Biochemist: The target is a putative PIN family toxin component of a toxin-antitoxin system from Candidatus Roizmanbacteria: MIKVVLDTNIIVSAIVFGGKPRDIIYLIQEGKVQAFVSSFILYELKEVLTKKFNFNDEKLSEVEDLINKNFVSVSPKDSLKMIKSYPIDNKILEVAVESKADYLITGDKKHILPLKKIRKTKIVLAEEFLLTIKKGRSL

The starting binder is a nanobody: EVQLVESGGGQVETGGSLRLSCQASGSVFSRLDLAWFRQRPGKEREFVATIDGFLGFITYGSSVKGRFTISRDNAKSTVYLQMNSLKPEDTAVYYCYATLYGKSSWGQGTQVTVSS

A model of the two together, with the target as the first chain:
Amino acid sequence: MIKVVLDTNIIVSAIVFGGKPRDIIYLIQEGKVQAFVSSFILYELKEVLTKKFNFNDEKLSEVEDLINKNFVSVSPKDSLKMIKSYPIDNKILEVAVESKADYLITGDKKHILPLKKIRKTKIVLAEEFLLTIKKGRSL
Amino acid sequence: EVQLVESGGGQVETGGSLRLSCQASGSVFSRLDLAWFRQRPGKEREFVATIDGFLGFITYGSSVKGRFTISRDNAKSTVYLQMNSLKPEDTAVYYCYATLYGKSSWGQGTQVTVSS
């Protein structure tokens, strides 16, 4: 089964705006893709939804239930120092390494996407991931 | 494409209740974003309520909030509008509306008439 990590803003986009990011969540819910998360990603997700999108406690509870039901939680043991200009983004890379993800899905063209790869994890845009899965895999 | 058929309209007195239904066919119902709109005599079509297909988040128009309730039954491929405490200004043709992946569909509408 394909293993993925979604950066926080991909999850925000899926919840708030839909589109390609939401299509990936549907694949996860269908059991076609296995997704991983950390307490850091979940914390950052709730912070963004609260502060930028004014989610109340009821909506946040629905989001947390979605994540807990469909994502596998990991607790990365090792710190990474791949991104020096914005060290907090290393927290996302740590999840990809710990989970041995095949893909890290991100829209961060400044810090995360330029790495292209970390260990065996390929770093891609949401639309790139979906195209790859449609052409190369039975989905 | 999604086909939508509304029902449950009719005449009711002020303060009364009606429940509208909209049966959907064609597409994956559980993923549809569903809404009700209405068109009052001589006015533009206006938003009433929506329930999204992802997390079930609901939004109401200000004029109906607290009086109307939208709900969905995915097993029956049906969206409902429970209308309570009806007023004469709620008299309109009510339309079911669905969207999925940027494509939209409208029902043909059902008349609701609220008499004094």

Where do they meet?

Structural biologist: At a mostly helical patch of hydrophobic and charged residues. Numbering each chain sequentially, without an antibody scheme, the binder contacts it through Arg31 in CDR1 and Phe54, Leu55 and Phe57 in CDR2. All structures and binding outcomes here are computed, not measured.

Biochemist: Binder Phe57 rests against the target's Phe55, Lys59 and Glu62. Does F57V enhance binding?

Structural biologist: No, it is predicted to reduce binding, and the mutant has no reliable pose. Valine is probably too short to cover the same surface. The starting design remains the parent, the best so far, from which each mutant is made.

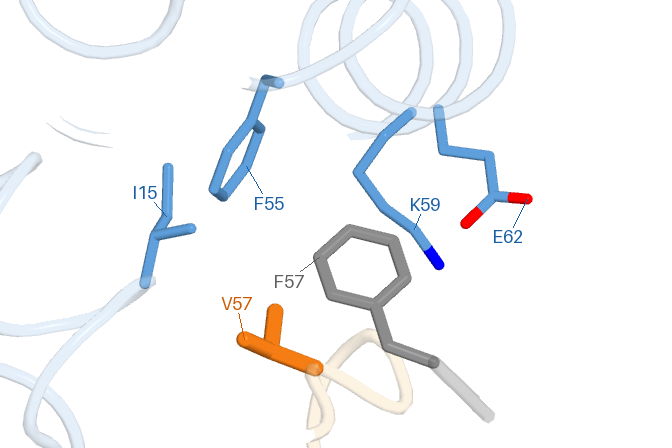
F57V, with the old side chain gray, the new one orange, and target Ile15, Phe55, Lys59 and Glu62 blue. Here and below, any dashes link polar atoms that lie close in one sampled model; some don't hold up in repeat predictions, and the text doesn't count them.

Biochemist: Binder Asp52 has no steady target contact. What consequence does D52V have?

Structural biologist: Predicted binding becomes weaker, so the parent stays. The mutant's placement is uncertain, and the contacts don't explain the loss.

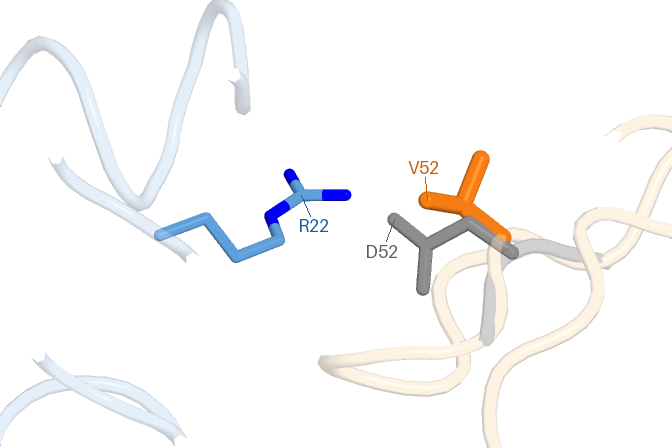
D52V laid onto the parent's pose, near target Arg22.

Biochemist: Binder Phe54 lies against target Ile15, Arg22, Ile25, Tyr26 and Leu66, while binder Tyr101 grazes target Asp23 and Tyr26. What is the expected outcome of F54Y+Y101A?

Structural biologist: Probably diminished binding, with no clear pose, so neither is kept. A hydroxyl may be costly to bury in the largely nonpolar surroundings of position 54, but losing the ring at 101 could also matter.

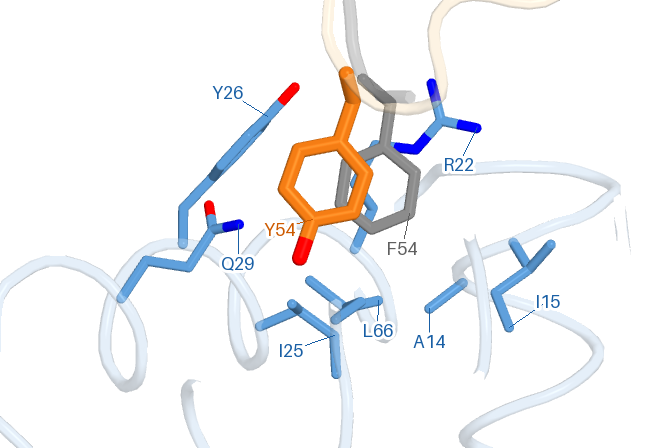
F54Y laid onto the parent's pose, among target Ile15, Arg22, Ile25, Tyr26 and Leu66.

Biochemist: Binder Leu55 touches only target Leu66, and binder Asp52, Phe54 and Phe57 sit as before. Does D52V+F54L+L55F+F57Y enhance binding?

Structural biologist: Yes, it enhances predicted binding and becomes the parent. The pose shifts. Binder Val52 meets target Phe17, and binder Leu54 forms backbone-to-backbone hydrogen bonds with target Ala14 and Ile15. Binder Phe55 spans target Ile15, Glu62, Val63 and Leu66, while binder Tyr57 covers target Val16 and Phe53. Elsewhere, the backbone of binder Arg31 gains hydrogen bonds to target Arg22 and Tyr26, and binder Asp33 bonds to the backbone of target Gly19.

The loop seems to fit the hydrophobic surface better, though no single mutation can take the credit. Notice that D52V, unfavorable alone, is accommodated in this company.

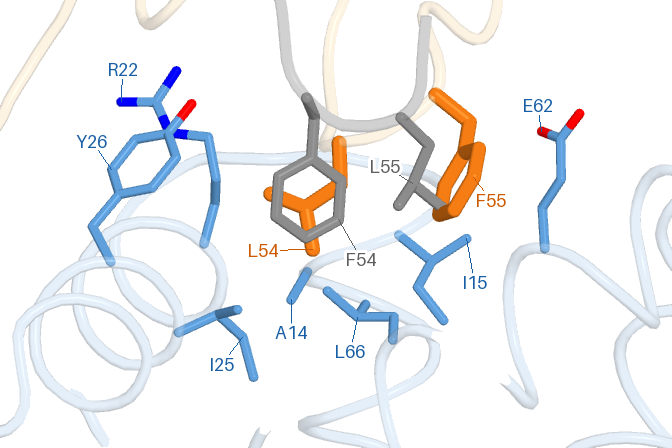
F54L and L55F with target Ala14, Ile15, Ile25, Tyr26, Glu62 and Leu66.

Biochemist: Take that binder Phe55, against target Ile15, Glu62, Val63 and Leu66. What does F55Y do to binding?

Structural biologist: Modelled binding becomes weaker, and no dependable pose emerges. Tyrosine adds only a hydroxyl, which may be poorly compensated for giving up water here. Phenylalanine stays.

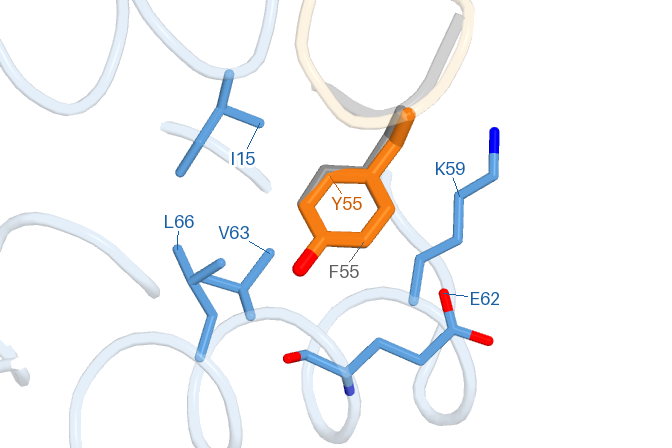
F55Y with target Ile15, Lys59, Glu62, Val63 and Leu66.

Biochemist: Binder Arg31 leans on target Tyr26 and forms a salt bridge with Glu30. Binder Leu54 sits among target Ala14, Ile15, Arg22, Ile25 and Tyr26, and binder Tyr101 contacts target Asp23 and Tyr26. What should we expect from R31Y+L54F+Y101L?

Structural biologist: Probably improved binding, making this the parent. Binder Tyr31 gives up the salt bridge but lies along target Arg22, Ile25, Tyr26 and Gln29, hydrogen bonding to the last. Binder Phe54 keeps the backbone bond to target Ile15, and binder Leu101 additionally reaches target Leu27. Broader packing may outweigh the lost contacts, but the three contributions can't be separated.

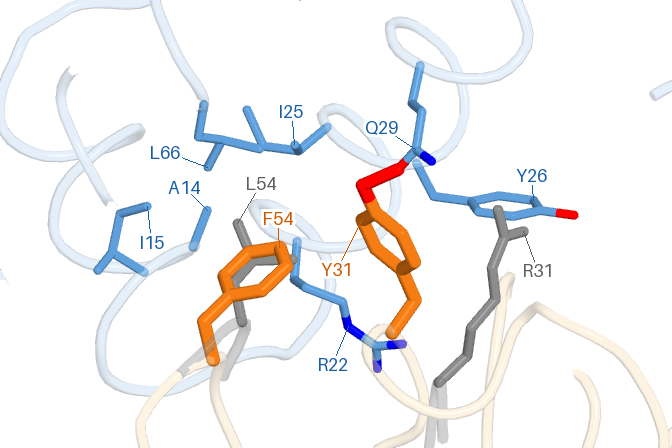
L54F and R31Y with target Ile15, Arg22, Ile25, Tyr26 and Gln29.

Biochemist: Binder Val52 touches target Phe17, and binder Phe55 now meets the target's Ile15, Phe55, Lys59, Glu62 and Val63. Does V52S+F55L enhance binding?

Structural biologist: No, it greatly reduces predicted binding, leaving no credible pose. Serine is polar and leucine smaller than phenylalanine, so either could weaken hydrophobic packing. The parent stands.

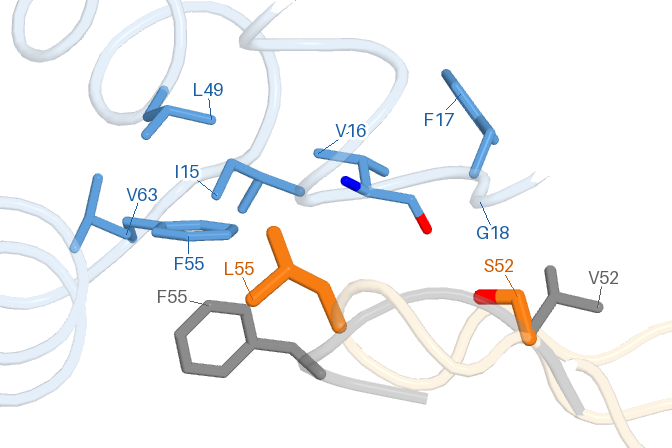
F55L and V52S laid onto the parent's pose, with target Ile15, Phe17, Phe55 and Val63.

Biochemist: Binder Leu101, in CDR3, touches target Asp23, Tyr26 and Leu27, and its backbone hydrogen bonds to that aspartate. What consequence does L101M have?

Structural biologist: Computed binding becomes stronger, and Met101 is carried forward. Its partners are the same, so the contacts don't explain the gain. Perhaps the flexible, unbranched chain fits them more comfortably.

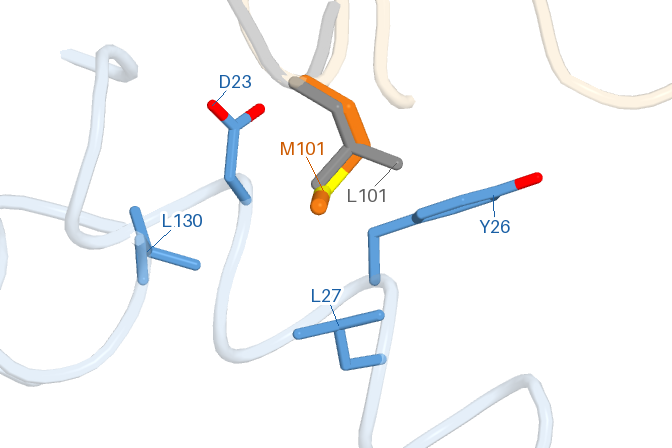
L101M with target Asp23, Tyr26, Leu27 and Leu130.

Biochemist: Binder Tyr31 lies along target Arg22, Ile25, Tyr26 and Gln29. Binder Gly53 skims the target from Ala14 to Gly18, and binder Leu100 touches target Tyr26. What is the expected outcome of Y31R+G53A+L100Y?

Structural biologist: Probably diminished binding, so the parent is retained. Binder Arg31 recovers the salt bridge to target Glu30, Ala53 makes only glancing contact, and Tyr100 still meets target Tyr26. However, binder Asp33 loses its bond to target Gly19, and binder Phe54 leaves target Ala14. Those losses may outweigh the gains, but which mutation causes them is unclear.

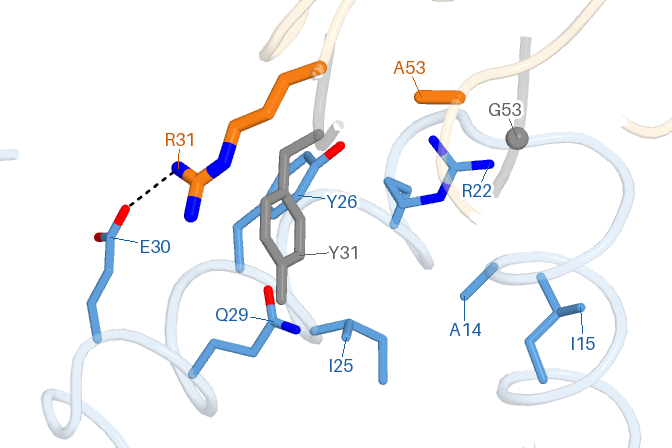
Y31R and G53A with target Arg22, Ile25, Tyr26, Gln29 and Glu30.

Biochemist: Beside that lightly touching Gly53, binder Phe54 contacts target Ala14, Ile15, Arg22, Ile25 and Leu66. Does G53A+F54L enhance binding?

Structural biologist: Yes, predicted binding improves, and both join the parent. Binder Ala53 only brushes target Arg22, while Leu54 settles against target Ala14, Ile15 and Ile25. Binder Phe55 gains target Leu66 and a backbone hydrogen bond to target Lys59, and binder Val52 gains target Val16, though binder Tyr31 loses some packing. The pair may let neighboring CDR2 residues seat better.

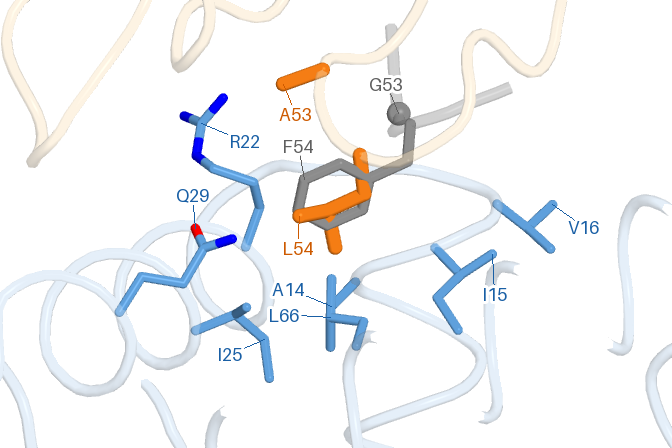
F54L and G53A with target Ala14, Ile15, Val16, Arg22 and Ile25.

Biochemist: Binder Tyr57 now rests on the target's Val16, Phe53 and Phe55. What follows from Y57L?

Structural biologist: Predicted binding becomes much weaker, so tyrosine stays. Leucine retains target Val16 and Phe55 but misses Phe53, and binder Val52 loses target Val16. A flat ring probably spans this aromatic patch better than a branched chain.

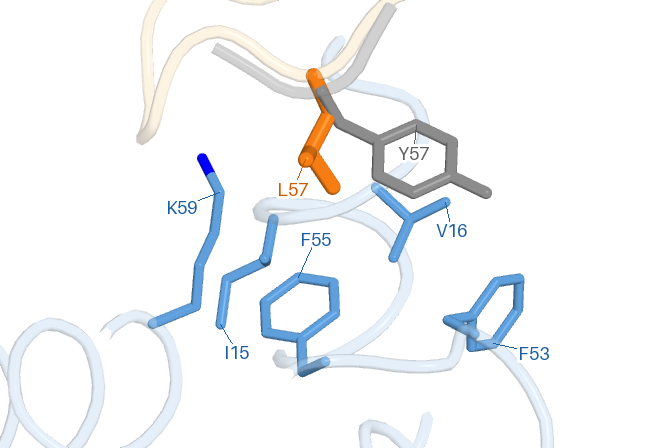
Y57L with target Val16, Phe53 and Phe55.

Biochemist: Binder Tyr31 now touches target Tyr26 and hydrogen bonds to target Glu30 and, through its own backbone, target Arg22. What is expected of Y31R alone?

Structural biologist: Probably improved binding, and it becomes the parent. Arginine forms a salt bridge with target Glu30, keeps the other contacts and adds a backbone bond to target Tyr26, which binder Leu54 now also touches. With the tyrosine's packing already reduced, the charge pair is plausibly worth more. So a mutation from an unfavorable combination can help alone in another parent.

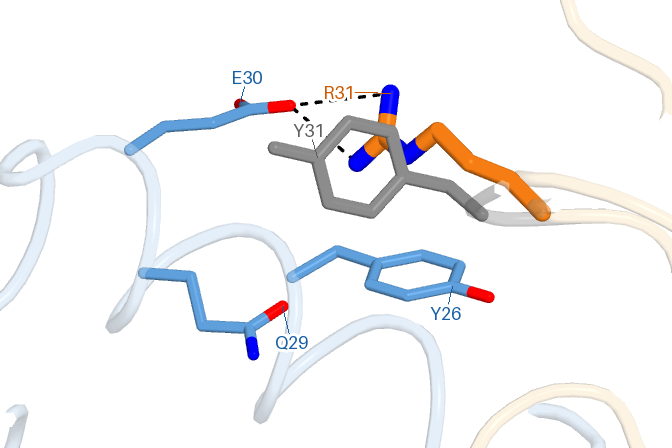
Y31R with target Tyr26, Gln29 and Glu30.

Biochemist: Binder Phe55 contacts target Ile15, Glu62, Val63 and Leu66, and the backbone of binder Thr99 bonds to target Arg22. Does F55H+T99W enhance binding?

Structural biologist: No, it sharply reduces modelled binding, with no settled pose, and is dropped. Histidine may be too polar for that patch, or tryptophan too bulky at 99, or both.

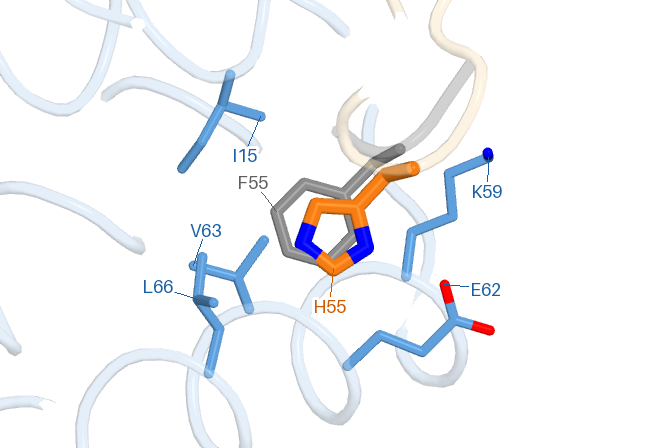
F55H with target Ile15, Lys59, Glu62, Val63 and Leu66.

Biochemist: Binder Asp33 forms a salt bridge with target Arg22 and a hydrogen bond to the backbone of target Gly19. What consequence does D33Y have?

Structural biologist: Predicted binding becomes far weaker, and the binder can't be placed reliably. A compact carboxylate can serve both partners, which a large neutral ring presumably cannot. Aspartate stays.

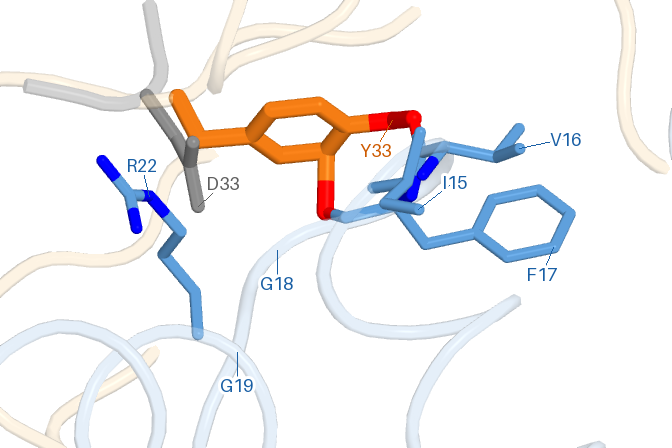
D33Y with target Phe17, Gly18, Gly19 and Arg22.

Biochemist: In the binder, Arg31 pairs with target Glu30, Ala53 grazes target Arg22 and Tyr26, Tyr57 covers the aromatic patch, and Met101 meets target Asp23 and Leu27. What is the expected outcome of R31H+A53G+Y57L+M101Y?

Structural biologist: Probably greatly diminished binding, without a trustworthy pose, so none is kept. Y57L is already damaging alone, and histidine is unlikely to preserve the salt bridge, but the blame can't be apportioned.

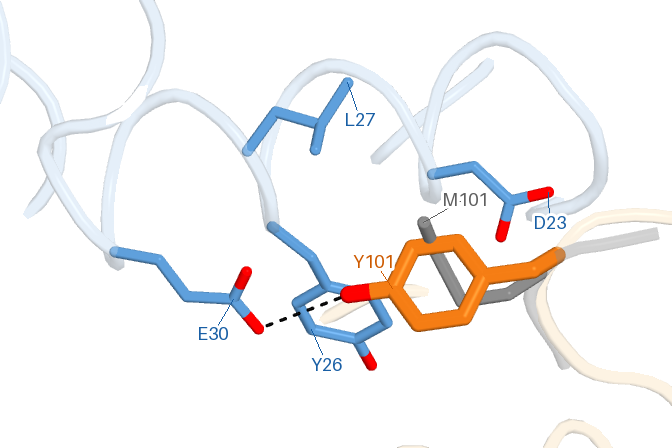
M101Y with target Asp23, Tyr26, Leu27 and Glu30.

Biochemist: Binder Leu54 sits among target Ala14, Ile15, Arg22, Ile25 and Tyr26, with binder Asp33 and Tyr57 engaged as before. Does D33N+L54V+Y57S enhance binding?

Structural biologist: No, computed binding falls steeply, and the pose is unresolved. The mutant removes a charge, shortens a hydrophobic side chain and loses a ring, any of which could contribute. The parent is unchanged.

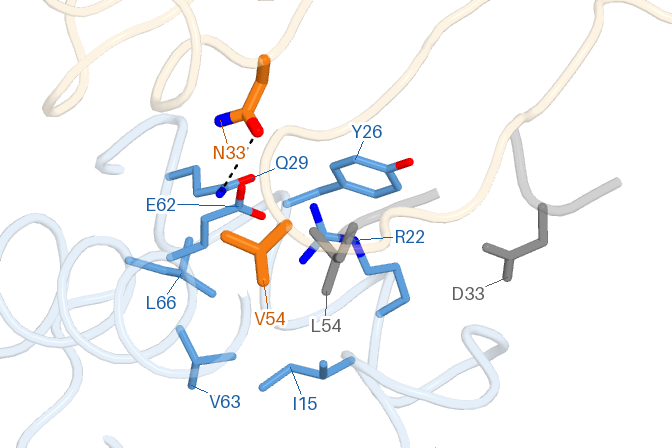
L54V and D33N with target Ile15, Arg22, Tyr26 and Leu66.

Biochemist: Binder Phe55 still lies against target Ile15, Glu62, Val63 and Leu66, its backbone bonded to target Lys59. What does F55Y do in this parent?

Structural biologist: Predicted binding becomes much weaker, so phenylalanine stays. Tyrosine keeps those contacts and even adds a hydrogen bond to the backbone of target Glu62, so contacts alone don't explain it. Burying the hydroxyl may cost more than that bond returns.

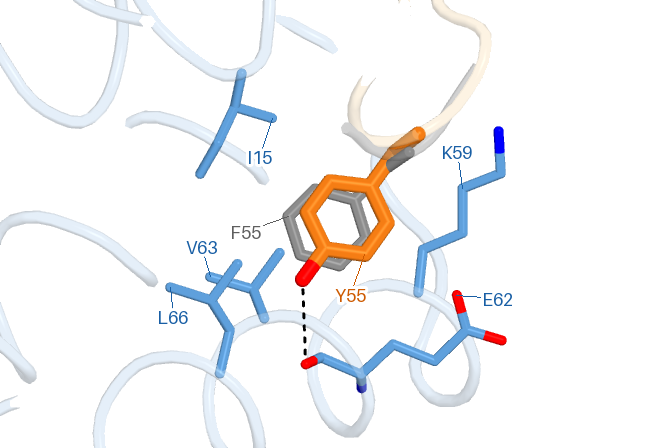
F55Y with target Ile15, Lys59, Glu62, Val63 and Leu66.

Biochemist: Binder Tyr57 sits on the target's Val16, Phe53 and Phe55. What should we expect from Y57W?

Structural biologist: Probably severely diminished binding, with no convincing pose, so tyrosine is retained. The double ring may be too large. Together with the leucine result, this suggests that shape matters here as well as hydrophobicity.

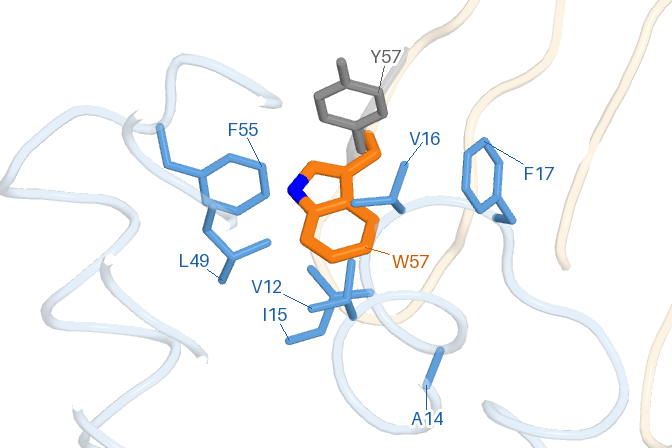
Y57W laid onto the parent's pose, with target Ile15, Val16, Phe17 and Phe55.

Biochemist: Which design comes out best overall?

Structural biologist: The one carrying D52V+G53A+F54L+L55F+F57Y+Y101M. It is predicted to bind far better than the start, with a confidently modelled interface: EVQLVESGGGQVETGGSLRLSCQASGSVFSRLDLAWFRQRPGKEREFVATIVALFGYITYGSSVKGRFTISRDNAKSTVYLQMNSLKPEDTAVYYCYATLMGKSSWGQGTQVTVSS

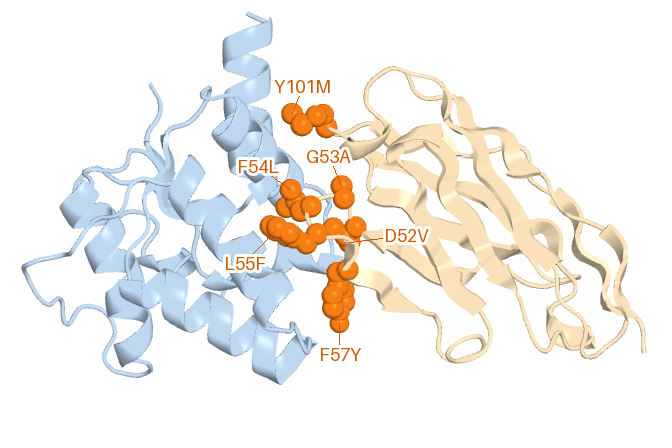
The whole final complex, with the target pale blue, the binder pale orange, and side chains that differ from the start as orange spheres.

Biochemist: So what does this target want from a binder?

Structural biologist: The predictions favor a closely fitted, hydrophobic CDR2. That means Val52 against target Phe17, Leu54 among target Ala14, Ile15 and Ile25, Phe55 against target Ile15, Val63 and Leu66, and Tyr57 across target Val16, Phe53 and Phe55. Support for binder Val52, Ala53 and Leu54 comes only from combinations.

Around that core, they favor complementary charges in CDR1, with Arg31 facing target Glu30 and Asp33 facing target Arg22. In CDR3, they favor methionine over leucine at 101, beside target Asp23 and Leu27, while Leu100 rests on target Tyr26 and the loop's backbone bonds to target Arg22 and Asp23.

They argue against a bulky neutral replacement for binder Asp33, a more polar ring at 55, and either an aliphatic side chain or tryptophan at 57.